We start with a nanobody of 117 residues, seated against helices and loops of a DUF1330 domain-containing protein from Noviherbaspirillum pedocola.

Here is the nanobody, our binder: QVQLQESGGGLVQAGGSLRLSCAASGSIGSIGAMGWYRQAPGKQRELVAVIDGGVTYYADSVKGRFTISRDNAKNTVYLQMDSLRPEDTAVYYCNAVLPENLLTLYWGQGTQVTVSS

And here is its target: MPNAYVVGKISVKDERKWVEYRNQVPATIAPWGGEVVFRGKKASDFAKENPYTDIVVIRFPSIEAAKAWEASPAYQSIIPLRQEAAEVMLTAYQA

Here is the predicted structure of the unmutated complex.
Amino acid sequence: MPNAYVVGKISVKDERKWVEYRNQVPATIAPWGGEVVFRGKKASDFAKENPYTDIVVIRFPSIEAAKAWEASPAYQSIIPLRQEAAEVMLTAYQA
Amino acid sequence: QVQLQESGGGLVQAGGSLRLSCAASGSIGSIGAMGWYRQAPGKQRELVAVIDGGVTYYADSVKGRFTISRDNAKNTVYLQMDSLRPEDTAVYYCNAVLPENLLTLYWGQGTQVTVSS
Repeated sequence: MPNAYVVGKISVKDERKWVEYRNQVPATIAPWGGEVVFRGKKASDFAKENPYTDIVVIRFPSIEAAKAWEASPAYQSIIPLRQEAAEVMLTAYQA
Repeated sequence: QVQLQESGGGLVQAGGSLRLSCAASGSIGSIGAMGWYRQAPGKQRELVAVIDGGVTYYADSVKGRFTISRDNAKNTVYLQMDSLRPEDTAVYYCNAVLPENLLTLYWGQGTQVTVSS
């Protein structure tokens, strides 16, 4: 099975709440085989404007695992904090 | 502190069945996600199955043969393993996340499953 990658594009609204949210994400993804494989800040837009300043990439063993993680009660429980902390575009990709 | 204890491992012939249990104990209110990983000698630990509330996931290698289930009153997760194959031989580890403490992932000590041909 090919890996799946969840890409988060992020514009932080409240830095303190963002750190609080981010610190909890590893425990929500790990049961589903998830691992953060990249974090970064935008350096340049080469084509069209990307309004988000930060990116995270999480690898899962399959798209099914990624979908199960997103639907999980543990992750769902921290979505209100995420929404207070940042504007986030969260998209799953099949490798 | 929370402790996870696996049980139910052992030696079984190919085609046989085993039922693993993982009981959580200690200072807990409720358990969030619970799951099973396995590690065969010389291989990386791999995800087998996970349950959190009504959400379940199975690795492709075990779909249709393994069933994860849970007794919330006992804080226990089960892995029913049917149609076992020699390649299922591994140490099986339970893990858990508490909804009130999403900073810590808990792991059990593991239980050996050996499937002979």

Every structure and outcome here is computed, so each verdict on binding comes from a predicted interface, never a measurement. Numbering runs sequentially along each chain, without an antibody scheme.

At the centre of the site are the target's loop residues P31 and W32. The binder's A33, V50, V97 and L105 gather around the proline, while its L47, V50, D52, V55 and Y57 surround the tryptophan. Framework Y37 hydrogen-bonds to the target backbone at A30 and G33. On one side, CDR2 reaches the target helix bearing E64 and A65; on the other, CDR3 reaches the helix bearing N23 and Q24. This design is the current lead, and each variant is built on whichever design holds that place.

V97I, in CDR3, appears to have essentially no effect on predicted binding. Isoleucine adds a carbon but rests against the same target residues as valine, A27 and P31. We keep the starting design.

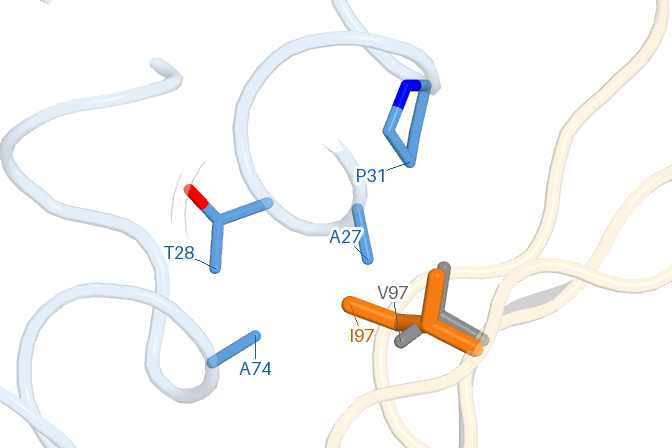
V97I near target A27 and P31, with the old side chain gray, the new one orange and target residues blue. Each close-up shows one of several predicted models, with close polar atoms joined by dashes; some don't hold up in repeat predictions, and the text doesn't count them.

L103H, also in CDR3, roughly matches the current lead in the prediction. Histidine keeps leucine's contacts with target N23 and Q24 and adds a hydrogen bond to the N23 backbone. This polar edge seems to accept either side chain, and leucine stays.

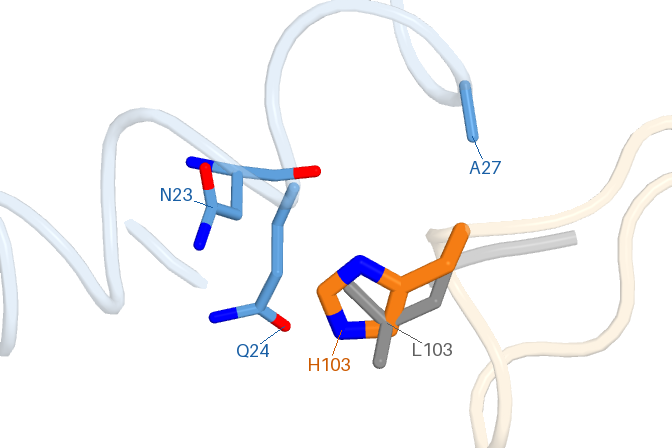
L103H beside target N23 and Q24.

V50L/Y57H/L102Q greatly weakens modelled binding. The original residues touched target P31 and W32 and both flanking helices. The variant cannot be placed reliably on the target, so we have no new contacts to inspect and cannot single out a substitution.

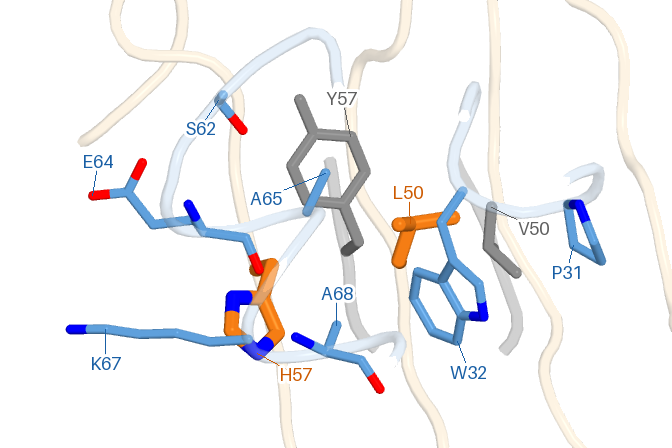
Y57H and V50L among target P31, W32, E64 and A65.

The Y57E variant loses a great deal of predicted affinity. Glutamate at this CDR2 position still touches target W32 and E64, but gives up tyrosine's contact with A65 and hydrogen bond to S62. Placing a negative charge beside the target's acidic E64 probably adds to the cost.

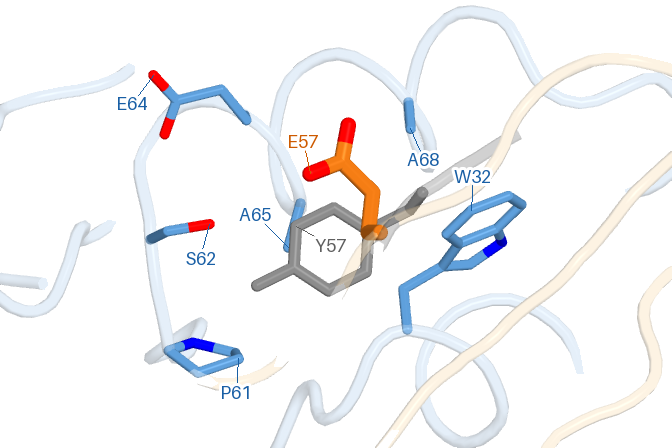
Y57E with target W32, S62, E64 and A65.

D52F/Y57H/Y58F, all in CDR2, appears to impair computed binding severely, and no dependable pose emerges. Binder D52 had hydrogen-bonded to the target's A74 backbone and Y57 to its S62, while Y58 had no consistent contact. That makes the first two likelier causes, though neither is isolated.

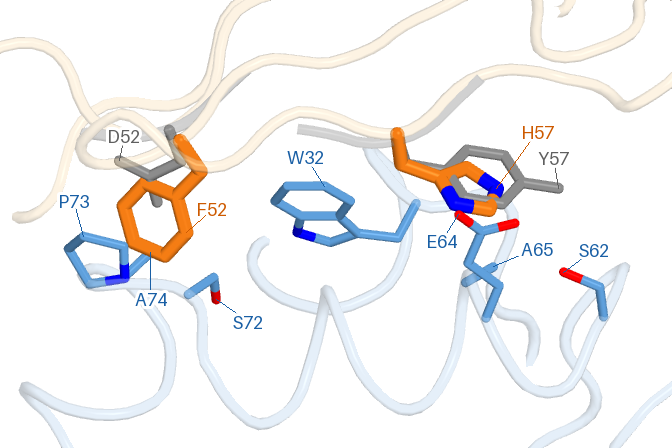
Y57H and D52F, laid onto the earlier design's pose, near target W32, S62 and A74.

D52E/T56A/L105I is predicted to underperform the current lead. The longer acid at 52 loses target S72 and the hydrogen bond to A74, and nearby binder V55 lets go of target W32, A68 and A71. Position 56 had only grazed the target, while 105 moves from target P31 to A27 and A30. A loosened CDR2 is a plausible explanation.

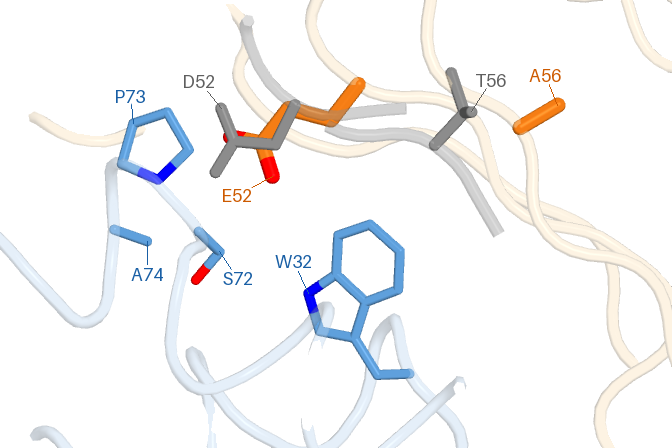
D52E and T56A near target W32, S72, P73 and A74.

D52V/Y57N/L103Q sharply weakens predicted binding. It replaces CDR2 residues that both lay against target W32 and supplied hydrogen bonds, along with a CDR3 contact to N23 and Q24. With the variant's position uncertain, we cannot divide up the damage.

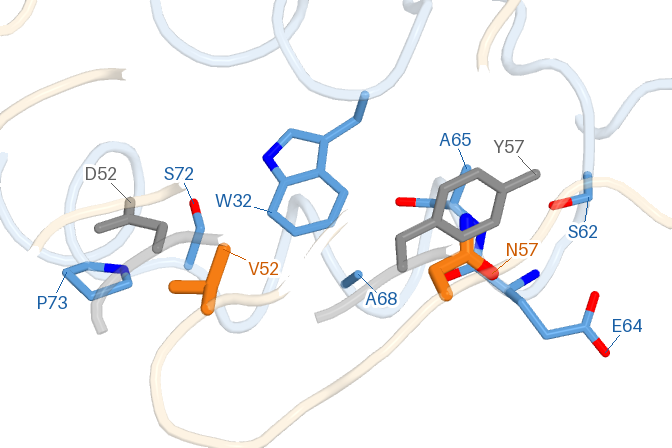
Y57N and D52V around target W32, S62 and P73.

The Y57M/L102I variant loses modelled affinity. Methionine lies against target W32, A65 and A68, but lacks tyrosine's contacts with S62 and E64. In CDR3, I102 now touches target N23 as well as Q24, while binder L103 loses both. Either change could be responsible.

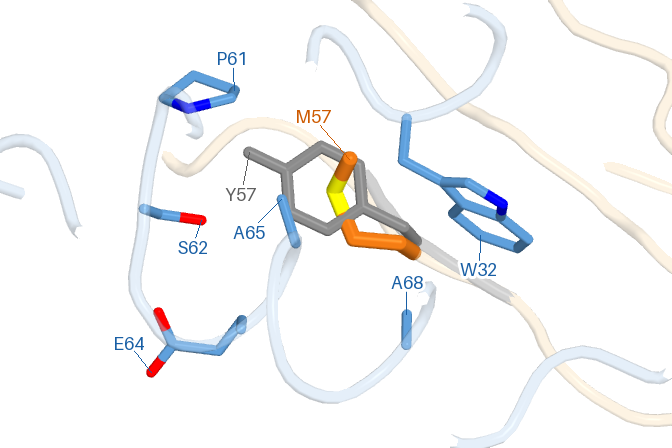
Y57M among target W32, S62, A65 and A68.

G53I, in CDR2, appears to improve predicted binding, and this variant becomes the current lead. Glycine only brushed target P73, and isoleucine finds no stable partner, so direct contact does not explain the gain. Elsewhere, binder A33 picks up target W32, and Y37 and L47 settle against target G33, while binder D52 loses P73 and its hydrogen bond to A74. Perhaps replacing a flexible glycine subtly reseats the loop.

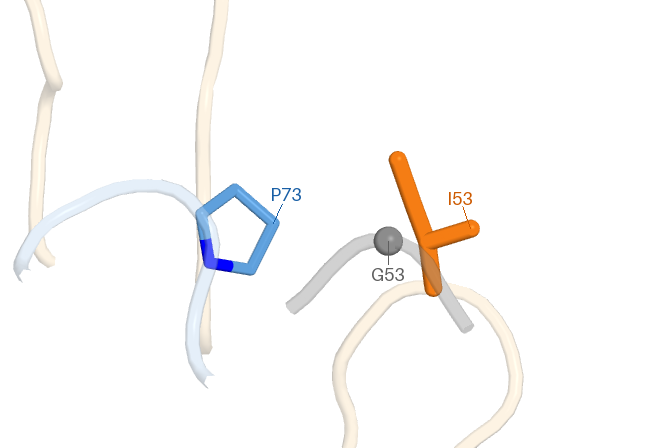
G53I and target P73.

L102M/L105A falls far behind the current lead in the prediction. In that lead, binder L102 covers target Q24, A27 and T28, and L105 touches A27. The variant has no trustworthy pose; a more flexible side chain and a much shorter one may together undermine CDR3's hold on this helix.

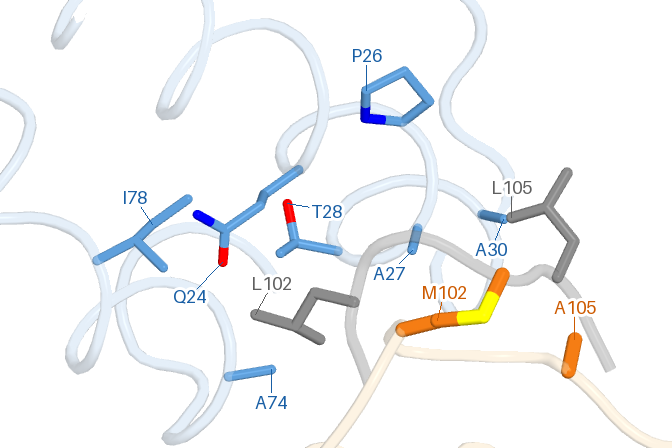
L102M and L105A along target Q24, A27 and T28.

D52I weakens computed binding drastically, leaving the binder's placement unresolved. By now the aspartate's contact is just with target W32, so a lost hydrogen bond to A74 cannot be the reason. Its short, polar side chain may suit the available space or the shape of CDR2.

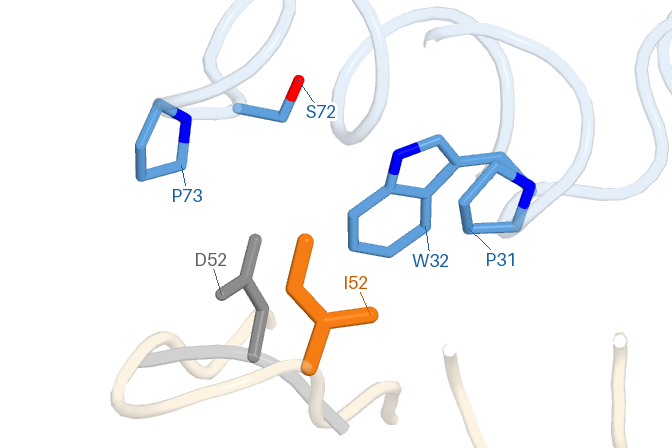
D52I beside target W32, S72 and P73.

The N95Y variant loses predicted affinity. At the base of CDR3, tyrosine keeps asparagine's contact with target P31 and adds a hydrogen bond to its backbone. But the pose shifts: binder Y37 loses its bonds to target A30 and G33, and binder D60 approaches the like-charged target E64. The bulky ring seems to cost more than its new bond returns.

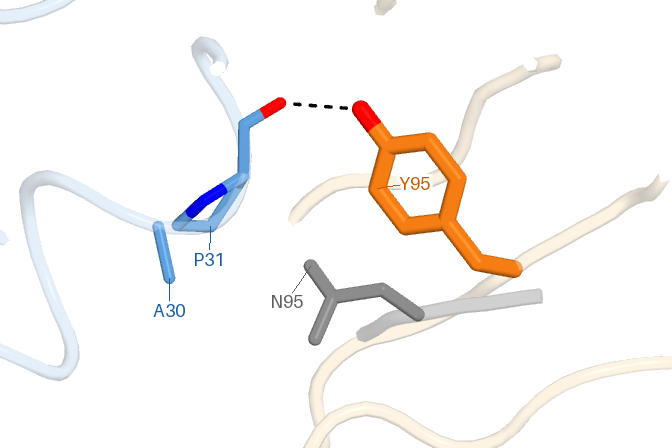
N95Y next to target A30 and P31.

Y57L/N95L/L103H appears to improve modelled binding, and all three join G53I in the current lead. L57 gives up the hydrogen bond to target S62, but keeps E64 and A65 and reaches W32, which tyrosine no longer touched. L95 covers target A30 as well as P31, while H103 keeps Q24 and loses N23. Better nonpolar packing around the central loop is a reasonable reading, though the credit belongs to the set.

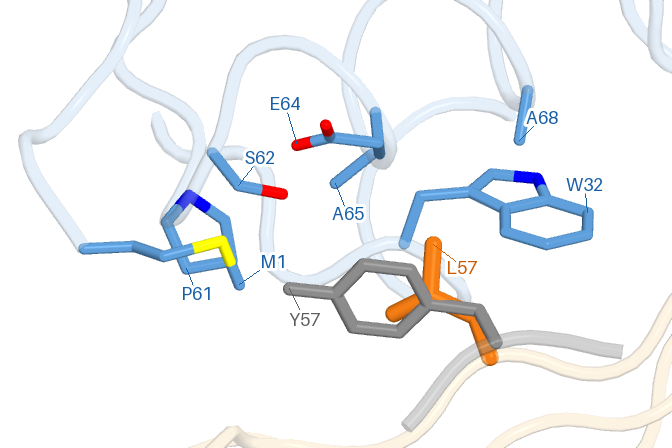
Y57L among target W32, S62, E64 and A65.

A33R/T104V/L105F is predicted to underperform the current lead by a wide margin, with no credible pose. A33, in CDR1, sat against target P31; in CDR3, T104 skimmed target A27, and L105 touched A27 and A30. Arginine and phenylalanine may simply be too large for these places.

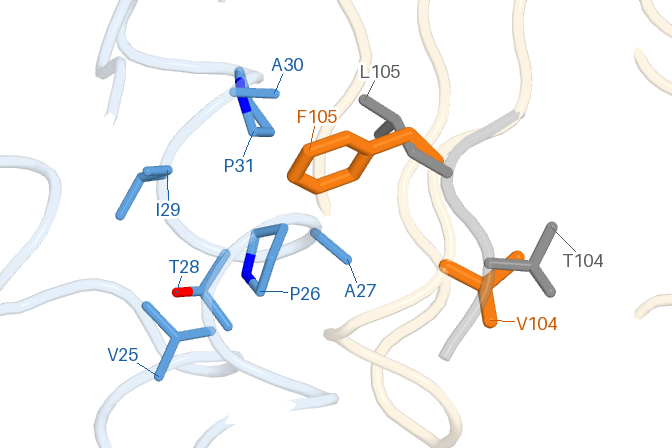
L105F and T104V, laid onto the earlier design's pose, by target A27 and A30.

D52Q/V97A/L102F greatly weakens predicted binding. The original side chains met target W32, P31 and Q24, respectively. One is lengthened, one trimmed and one made aromatic, and without a reliable complex we cannot say which matters most.

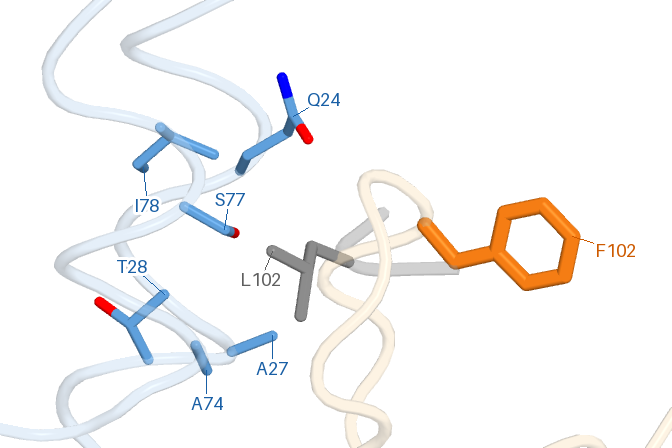
L102F, laid onto the earlier design's pose, near target Q24, A27 and A74.

The L105V variant keeps about the same computed affinity. Valine reaches target A27 and A30 just as leucine does, so the shorter side chain seems sufficient. The current lead is unchanged.

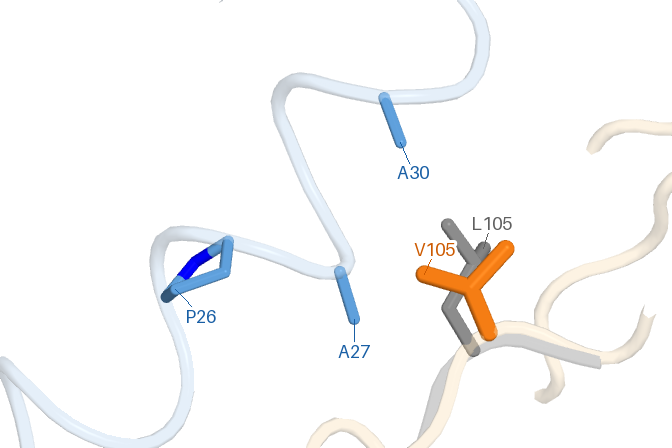
L105V facing target A27 and A30.

I53G/V97I appears to have little effect on predicted binding and is not carried forward. With glycine back and grazing target P73, binder D52 recovers its contact with P73 and hydrogen bond to A74. I97 adds target A27 to P31, but binder H103 loses Q24 and L105 loses A30. Gains and losses may cancel.

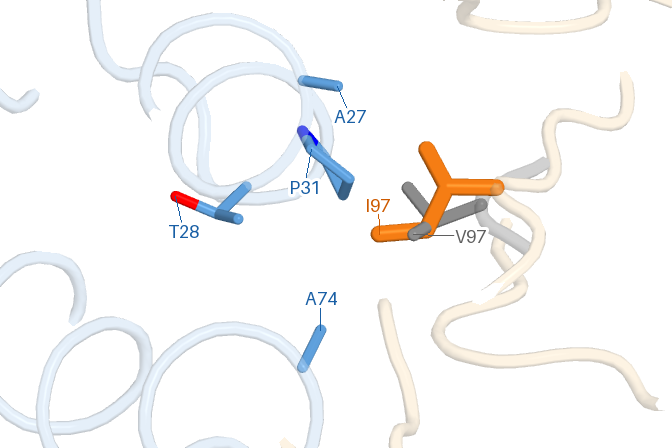
V97I with target A27, T28 and P31.

V97I/L105V outperforms the current lead in the prediction and replaces it. I97 spans target A27 and P31, where valine touched only P31, and V105 retains A27 and A30. Neither substitution helped alone, although V97I was tried alone only on the starting design. Perhaps a larger and a smaller side chain fit better together around A27; the contacts do not settle it.

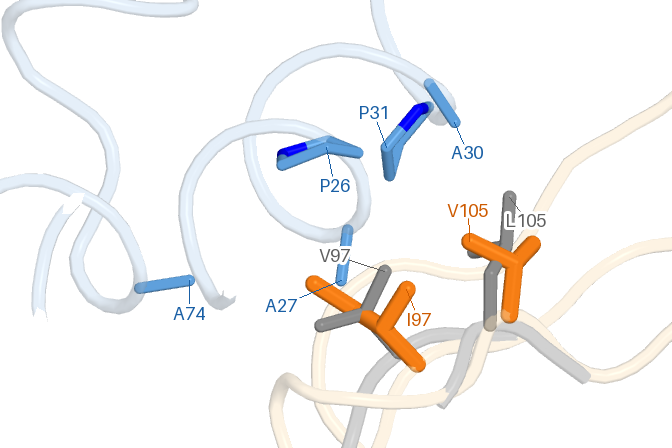
V97I and L105V around target A27, A30 and P31.

That gives us the best design overall, G53I/Y57L/N95L/V97I/L103H/L105V. It is predicted to bind far better than the start, with a confidently modelled interface.

Here is its sequence: QVQLQESGGGLVQAGGSLRLSCAASGSIGSIGAMGWYRQAPGKQRELVAVIDIGVTLYADSVKGRFTISRDNAKNTVYLQMDSLRPEDTAVYYCLAILPENLHTVYWGQGTQVTVSS

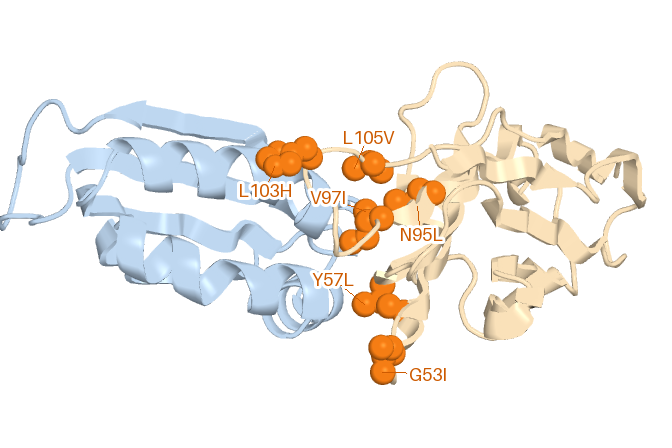
The whole final complex, with the target pale blue, the binder pale orange and side chains that differ from the start as orange spheres.

So what does this target want? The predictions favor a largely nonpolar cradle for its P31 and W32: binder A33, V50, L95 and I97 on the proline, and L47, V50, V55 and L57 on the tryptophan. They favor keeping binder Y37 hydrogen-bonded to the neighbouring backbone, and keeping aspartate at 52, since every variant that replaced it fared worse. Along the target helix from N23 to A30, they favor medium-sized aliphatic side chains at binder 95, 97, 102 and 105, with histidine or leucine acceptable at 103. Isoleucine at 53 helped when introduced, apparently indirectly.

They disfavor glutamate at binder 57, next to target E64, and tyrosine at 95. Arginine at 33, phenylalanine at 102 or 105, and alanine at 97 or 105 are also suspect, though each was seen only alongside other substitutions. On this surface, the predictions reward side chains that fit together more readily than they reward an extra hydrogen bond.